# A nanobody on the surface of UPF0179 protein DRN12_01720

The surface covered by this nanobody ran from a short helix, along a largely hydrophobic strand, to an acidic stretch of loop and helix. It belonged to UPF0179 protein DRN12_01720 from Candidatus Thermoplasmatota. Every structure and binding outcome we will discuss was estimated by computation, and none was measured.

The target sequence: MALVTLIGEKLAKKNLEFIYIGPLSECRNCKLKNVCFNLKPYRRYKIANVRDKKHSCNIHEGNVIAIEVEEQPIETTIEKRHTLGSIVRVEKKNCDNIECEYYDICTNEALQKNKTYKIVKIHESIKCPKGLKLNRAEVIE

The starting nanobody: EVQLVESGGGLVQAGGSLRLSCVASGIKRFRYLTAWYRQPPGNERDWVATIYGVSPSYADSVKGRFTVSRDNAKNTLYLQMNSLEPEDTATYYCWDQARNIWGQGTLVTVSS

In silico complex, binder last:
């Protein structure tokens, strides 16, 4: 499925990945809102194609340009006992160690409370100062 | 006020190496994606490398030669550039996705 959205012209490069943060309050009355707001907040997208059509935008420096994007799996940490292909409950962790290299994925805002996810890739084990037994992983809902 | 400051640019001969740094001030840490872009003289700004947590990605033109990394304790984004070639000559910018801000850039000149 090809999702189309708008991104600042300077950022529109094929294969670039970004995290969609959500709509800005300044954009709520914009003529382009249906295209700009069509992504899921905090999800990661990869630019598959850059189209030719440009639009002016009050928020972005310069113009915005239409892009086709592909949603990527959610990167997070899972307990080591979980295996590839399992459907598990994963929630963002309440960690205050902001210097940790895994902080962003342990506290990933894409993860919703009381929701299950399918594990589609398991990476390395992580060294958690709190003693948690975790692997870096990718999940989908 | 949040600011990004790049450093480490300079003149280097082809085949050489440089390490760029981007230090963030006014924030406790980077959040989400951070990236390096470059703008060759007279050309548009091009994407170079992105890092999300510990997961890097690269433009095809630099893959295998450049390494992006991030040190959250130092609030610093790095770009290790090896096997430099004259076409790598550009002003290099760092980008913080969470705040959509750019640094001022650092010039890299690669001579033959």
């Amino acid at each position: 499925m090809a999702l189309v959205t708008l991104i600042g012209e300077k950022l529109a490069k094929k294969n670039l990945e970004f995290i969609y943060i959500g709509p800005l309050s300044e954009c709520r009355n914009c003529k382009l809102k249906n295209v700009c707001f069509n992504l899921k907040p905090y999800r990661r997208y990869k630019i598959a194609n850059v189209r030719d059509k440009k639009h002016s935008c009050n928020i972005h420096e310069g113009n915005v340009i239409a892009i086709e994007v592909e949603e990527q799996p959610i990167e997070t940490t899972i307990e080591k006992r979980h295996t590839l292909g399992s459907i598990v409950r994963v929630e963002k962790k309440n960690c205050d160690n902001i210097e940790c290299e895994y902080y962003d994925i342990c506290t990933n805002e894409a993860l919703q409370k009381n929701k299950t996810y399918k594990i589609v890739k398991i990476h390395e084990s992580i060294k958690c100062p709190k003693g948690l037994k975790l692997n870096r992983a990718e999940v989908i809902e | 006020e949040v600011q990004l400051v790049e450093s480490g640019g300079g003149l280097v001969q082809a085949g050489g190496s440089l390490r760029l740094s981007c230090v963030a001030s006014g924030i406790k840490r980077f959040r989400y994606l951070t990236a390096w872009y470059r703008q060759p003289p007279g050309n548009e700004r091009d994407w170079v490398a992105t890092i999300y947590g510990v997961s890097p990605s690269y433009a095809d033109s630099v893959k295998g030669r450049f390494t992006v990394s991030r040190d959250n304790a130092k609030n610093t984004l790095y770009l290790q550039m090896n096997s430099l070639e004259p076409e790598d000559t550009a002003t290099y910018y760092c980008w913080d996705q969470a705040r959509n801000i750019w640094g001022q850039g650092t010039l890299v000149t690669v001579s033959s």

Residues are numbered sequentially along each chain, without an antibody numbering scheme. At the outset, the binder's CDR1 and CDR2 spanned the target's strand around I19 and its acidic region around D104, while framework and CDR3 aromatics gathered around target L11. Each variant was compared with the baseline, meaning the best design so far. All replacements were in the binder.

## L33R and Y52N

It seemed from the prediction that L33R and Y52N, placed in the baseline, were strongly unfavorable to binding. L33 in CDR1 had rested against target F18 and I19. Y52 in CDR2 had lain against target I19, R44 and I105 and hydrogen-bonded to N108. The variant could not be placed reliably, so its new contacts were unknown. Putting charged and polar groups beside a hydrophobic strand was plausibly costly, but we could not divide the blame.

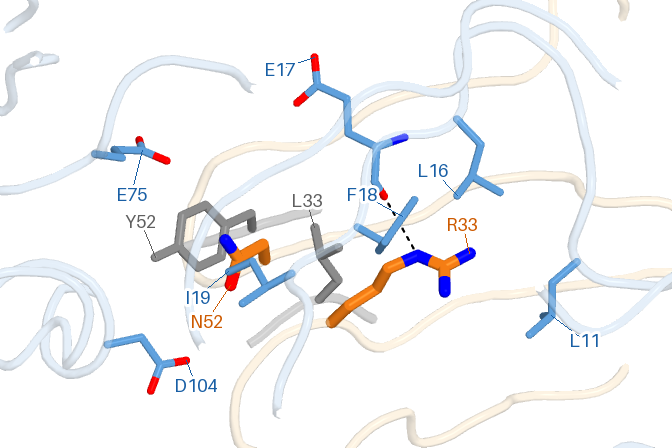
Y52N and L33R near target F18, I19 and D104, with old side chains in gray, new ones in orange and target residues in blue. Throughout, dashed lines are the polar contacts of just the one model drawn; a bond that most other predictions lack is treated as absent in the text.

## Y52Q and N100K

Y52Q with N100K, compared with the baseline, was predicted to reduce affinity. Glutamine at 52 kept the contact with target I19 but lost R44, I105 and the hydrogen bond to N108. In CDR3, position 100 went from brushing target L11 and H60 to brushing L24. The missing ring looked the likelier cause, though this pair alone could not establish that.

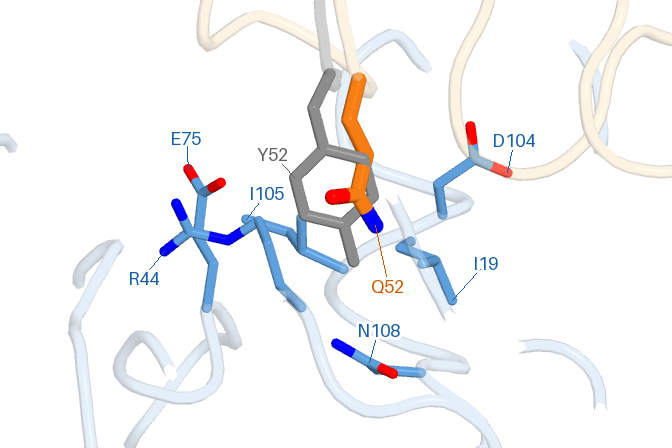
Y52Q with target I19, R44, I105 and N108.

## Y32K

For Y32K against the baseline, the computed outcome was negative for binding. This CDR1 tyrosine had touched target I19, I21 and Y42. Lysine kept both isoleucines and formed a salt bridge with target E109, but lost Y42. Next door, binder R31 lost its salt bridge to target D104 and a hydrogen bond to T107. The new ion pair apparently did not repay the cost of bringing a charge into a hydrophobic patch.

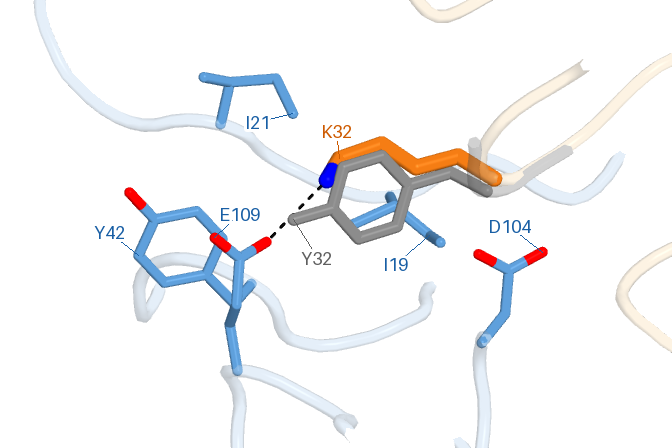
Y32K beside target I19, I21, Y42 and E109.

## L33R and Q97L

Next came L33R with Q97L, and predicted affinity worsened sharply. Binder L33 had covered target F18 and I19, while Q97 in CDR3 had touched I19 and hydrogen-bonded to its backbone, a bond that a leucine side chain cannot make. Again, no trustworthy arrangement of the complex emerged. Arginine at 33 was common to both collapses, which made it a suspect without clearing its partners.

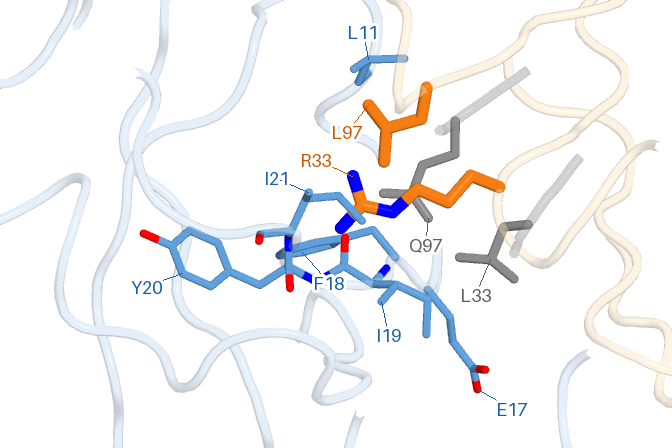
L33R and Q97L near target F18 and I19, with the variant laid onto the earlier design's pose.

## R29Y

With R29Y included, the binder was expected to track the baseline closely. The CDR1 arginine had leaned on target I98 and Y103. Tyrosine kept I98, and binder R31 picked up Y103. The charge at 29 therefore seemed dispensable here, although the ring offered no advantage and was not kept.

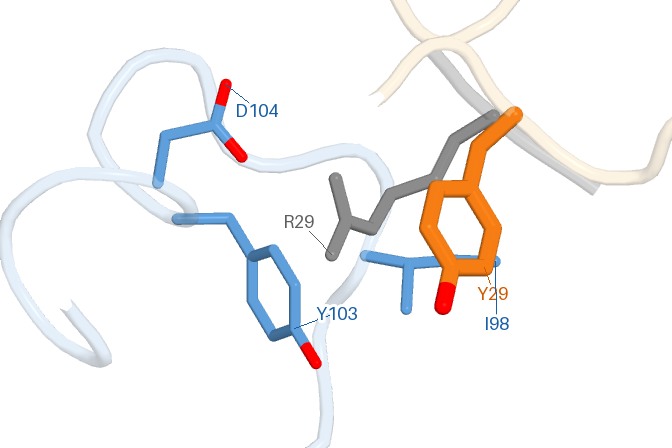
R29Y beside target I98, Y103 and D104.

## Y52F and N100Y

Think of Y52F with N100Y as a neutral change for predicted binding. Phenylalanine kept target I19 and I105 and added D104, while giving up R44 and the hydrogen bond to N108. Tyrosine at 100 settled against target L24, I59 and H60, where asparagine had barely reached the surface. The added contact brought no net gain, and the baseline stood.

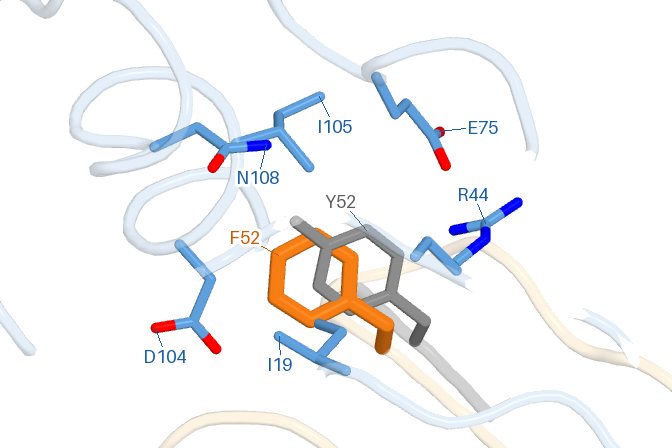
Y52F with target I19, D104, I105 and N108.

## N100K

It seemed that N100K alone was inconsequential for modelled binding. Asparagine had only grazed target L11 and H60, and lysine found no lasting partner. Some binder framework contacts with target K13 and N15 disappeared while CDR1 gained others. The lysine was not kept, but its neutrality pointed to Y52Q as the cause of the earlier pair's loss.

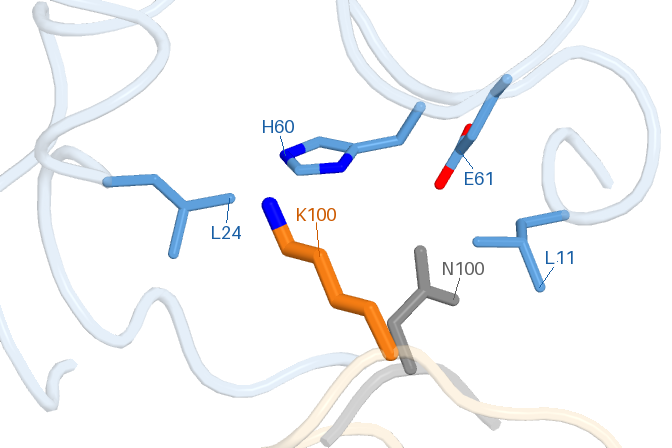
N100K near target L11, L24 and H60.

## Y52F

Y52F alone, compared with the baseline, was predicted to preserve affinity. The ring again lay against target I19, D104 and I105, without the R44 contact or the N108 hydrogen bond. Set beside the glutamine result, this suggested that position 52 needed its hydrophobic ring more than its hydroxyl. Tyrosine stayed.

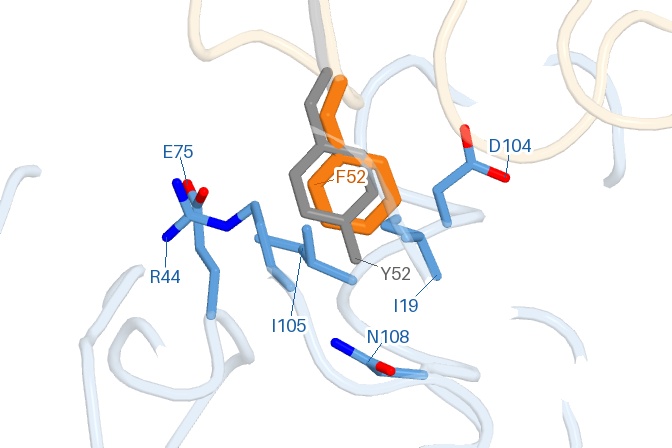
Y52F among target I19, R44, D104, I105 and N108.

## V54W

The computed outcome for V54W against the baseline was flat. Valine in CDR2 had touched target E101, Y102 and R136. Tryptophan kept these, reached I105 and made a backbone hydrogen bond to E75. Meanwhile binder R31 lost its salt bridge to target D104 and a hydrogen bond to T107. There was room for bulk, but gains and losses may have cancelled, and valine remained.

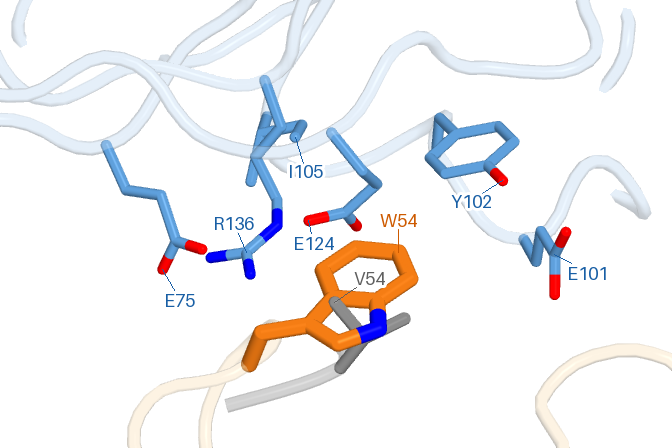
V54W with target E75, E101, Y102, I105 and R136.

## Y32L and N100Q

We then had Y32L with N100Q, and predicted affinity was maintained. Leucine held target I19 and I21 but lost Y42, while glutamine at 100 only skimmed target H60. Binder R31 lost the same bonds as it had with Y32K, so those losses were unlikely to explain the lysine's penalty alone. Position 32 seemed to prefer a hydrophobic side chain, aromatic or not. Neither replacement was kept.

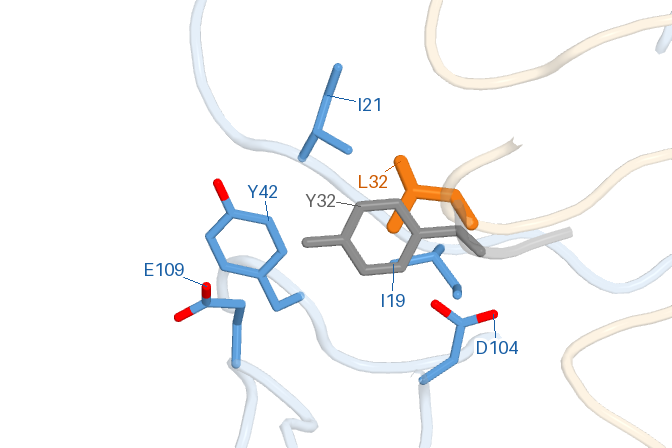
Y32L beside target I19, I21 and Y42.

## T34L and G53A

As long as T34L and G53A were included, the binder was predicted to outbind the baseline. Position 34 in CDR1 made no persistent target contact before or after. Alanine at 53 in CDR2 lightly touched target I105, as well as the E101 that glycine had grazed. Elsewhere, binder R29 gained a hydrogen bond to the backbone of target I98 and binder Q97 reached F18, while binder R31 lost its salt bridge to E109.

The direct contacts explained little. Leucine may have improved the nanobody's internal packing, or alanine may have stiffened its loop. Both were carried into the new baseline.

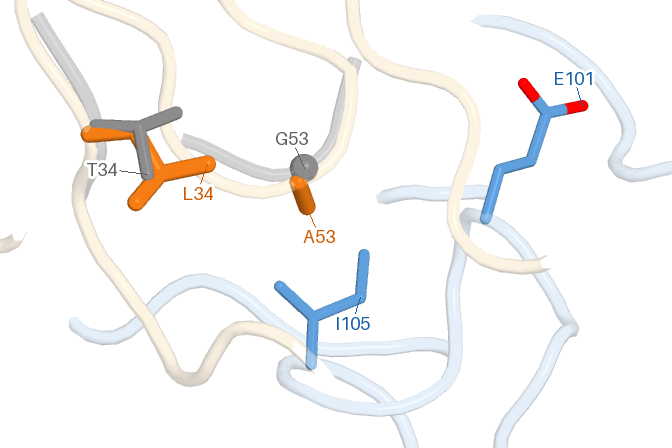
G53A and T34L, shown with target E101 and I105.

## V54Y and W95M

Think of V54Y with W95M as a predicted downgrade to binding. Tyrosine at 54 kept target Y102 and R136 but lost E101. In CDR3, W95 had rested on target L11, whereas methionine made no stable contact. Binder Y37 also lost a hydrogen bond to the L11 backbone. Since position 54 had tolerated tryptophan, losing the ring at 95 seemed the likelier cause, though it was not isolated.

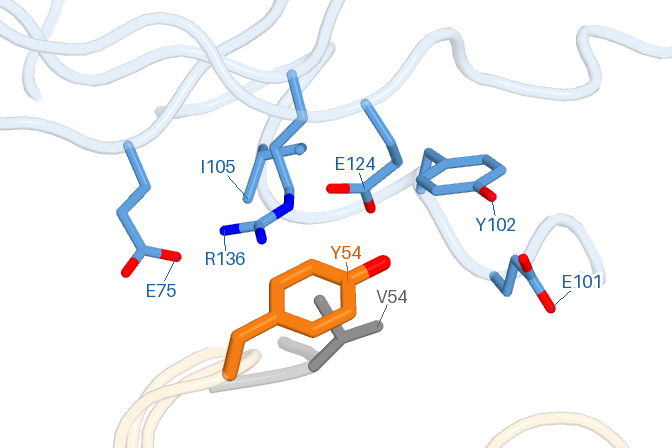
V54Y near target E101, Y102 and R136.

## W95Y

It seemed that W95Y, placed in the baseline, was favorable to predicted binding. Tyrosine sat against target L11 just as tryptophan had. Binder Y37 lost its hydrogen bond to the L11 backbone, and binder R45 and W47 lost contacts with target K13, so the contacts did not explain the gain. Perhaps the smaller ring fitted more comfortably while still covering the leucine. Y95 joined the baseline.

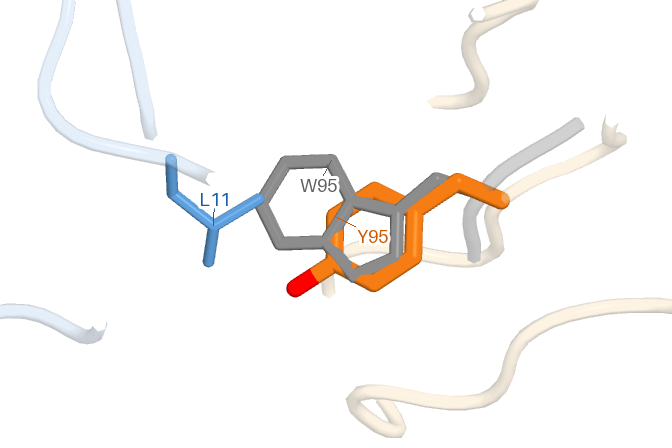
W95Y against target L11.

## F30M and A98S

F30M with A98S, compared with the baseline, was predicted to enhance affinity. Neither position changed partners: 30 in CDR1 still grazed target D104, and 98 in CDR3 still touched target I21. Around them, binder R29 and N72 gained hydrogen bonds to the backbones of target C100 and E99, respectively, and binder L33 reached E17. Binder Y32 lost target I21, and binder Y52 lost its bond to N108. A small resettling of the loops might account for the gain, which belonged to the pair. Both were carried forward.

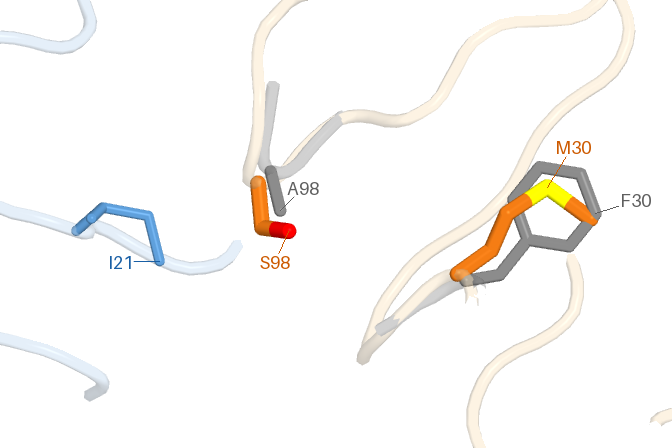
A98S and F30M, shown with target I21.

## R31Y and Q97I

For R31Y with Q97I against the baseline, the computed outcome was strongly negative. R31 in CDR1 had touched target Y103, salt-bridged to D104 and hydrogen-bonded to T107. Tyrosine abandoned these for target I19 and I21. Isoleucine at 97 kept target F18 but lost I19, including the backbone hydrogen bond. Hydrophobic contact apparently could not substitute for these polar anchors, though either replacement might have dominated.

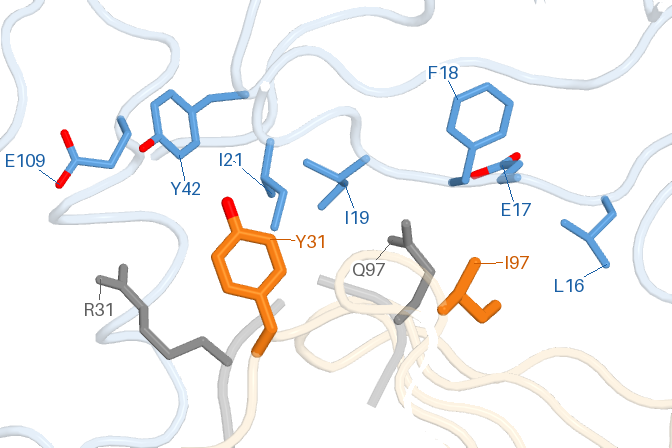
R31Y and Q97I near target F18, I19, I21 and Y42.

## L33G and A53G

With L33G and A53G, predicted affinity worsened greatly. Leucine had lain over target E17 and F18, and glycine held no steady contact. Position 53 remained at the fringe, now brushing target D104 and I105 instead of E101 and I105. Uncovering the strand was a plausible cause, but A53G also undid part of an earlier favorable pair, and both glycines could have loosened their loops.

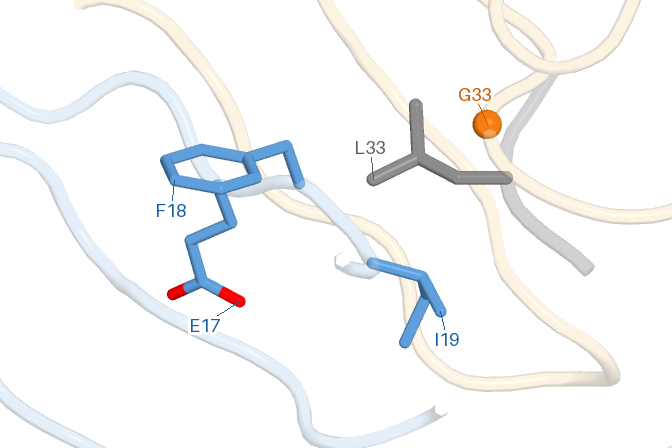
L33G beside target E17, F18 and I19.

## L33P and V54T

With L33P and V54T included, the binder was expected to fall far short of the baseline. Proline traded target E17 and F18 for I19. Threonine hydrogen-bonded to target E75 and R136 but lost E101 and Y102. Binder R31 also lost target Y103, and binder Y32 lost Y42 and its backbone bond to D104. Proline may have distorted CDR1, although threonine's share was unknown.

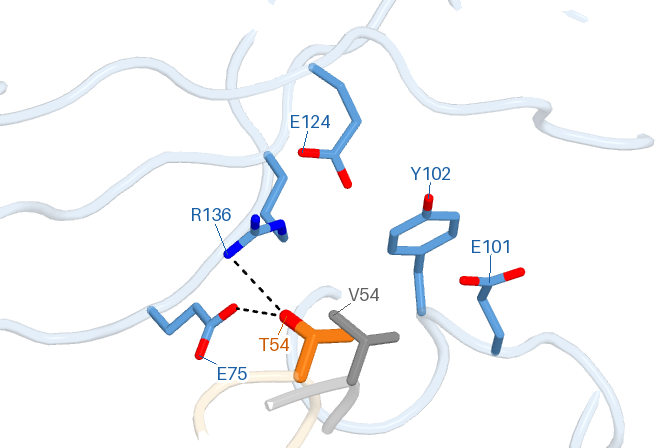
V54T with target E75, E101, Y102 and R136.

## The resulting design

The best design carried F30M, T34L, G53A, W95Y and A98S. Its predicted binding was far better than that of the start, and its interface was modelled with confidence.

Its sequence: EVQLVESGGGLVQAGGSLRLSCVASGIKRMRYLLAWYRQPPGNERDWVATIYAVSPSYADSVKGRFTVSRDNAKNTLYLQMNSLEPEDTATYYCYDQSRNIWGQGTLVTVSS

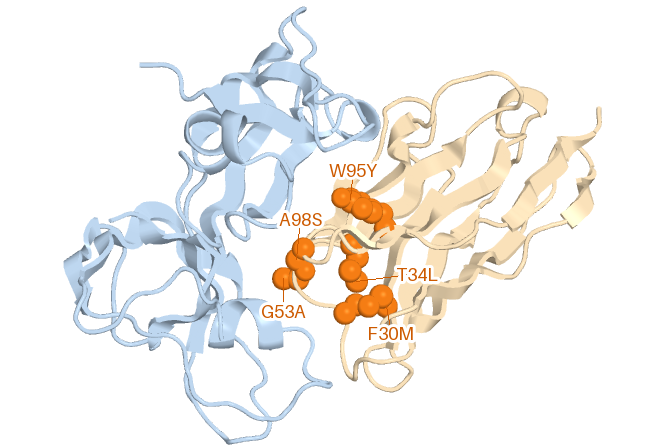
The whole final complex, with the target in pale blue, the binder in pale orange and side chains that differ from the start as orange spheres.

## What this target wanted from a binder

The predictions favored hydrophobic cover along the target's strand, from E17 to I19. That meant leucine at binder 33, an aromatic ring at 52, and tyrosine or leucine at 32. Every variant that replaced L33 fared far worse, although each carried a second replacement. Target L11 was best served by tyrosine at binder 95, alongside framework Y37 and W102.

They also favored retaining polar anchors: binder Q97 on the backbone of target I19, and binder R31 at the acidic patch, where R29 and R70 joined it in pairing with target D104. The support for R31 and Q97 came from paired replacements, and individual R31 bonds could be lost without a net penalty.

Away from these anchors, the predictions favored leucine at binder 34 with alanine at 53, and methionine at 30 with serine at 98. Extra bulk at 54 or 100 brought no gain. The choices to avoid were charge at 32 or 33, glycine or proline at 33, a polar amide at 52, loss of the ring at 95, and swapping both R31 and Q97 for hydrophobic side chains.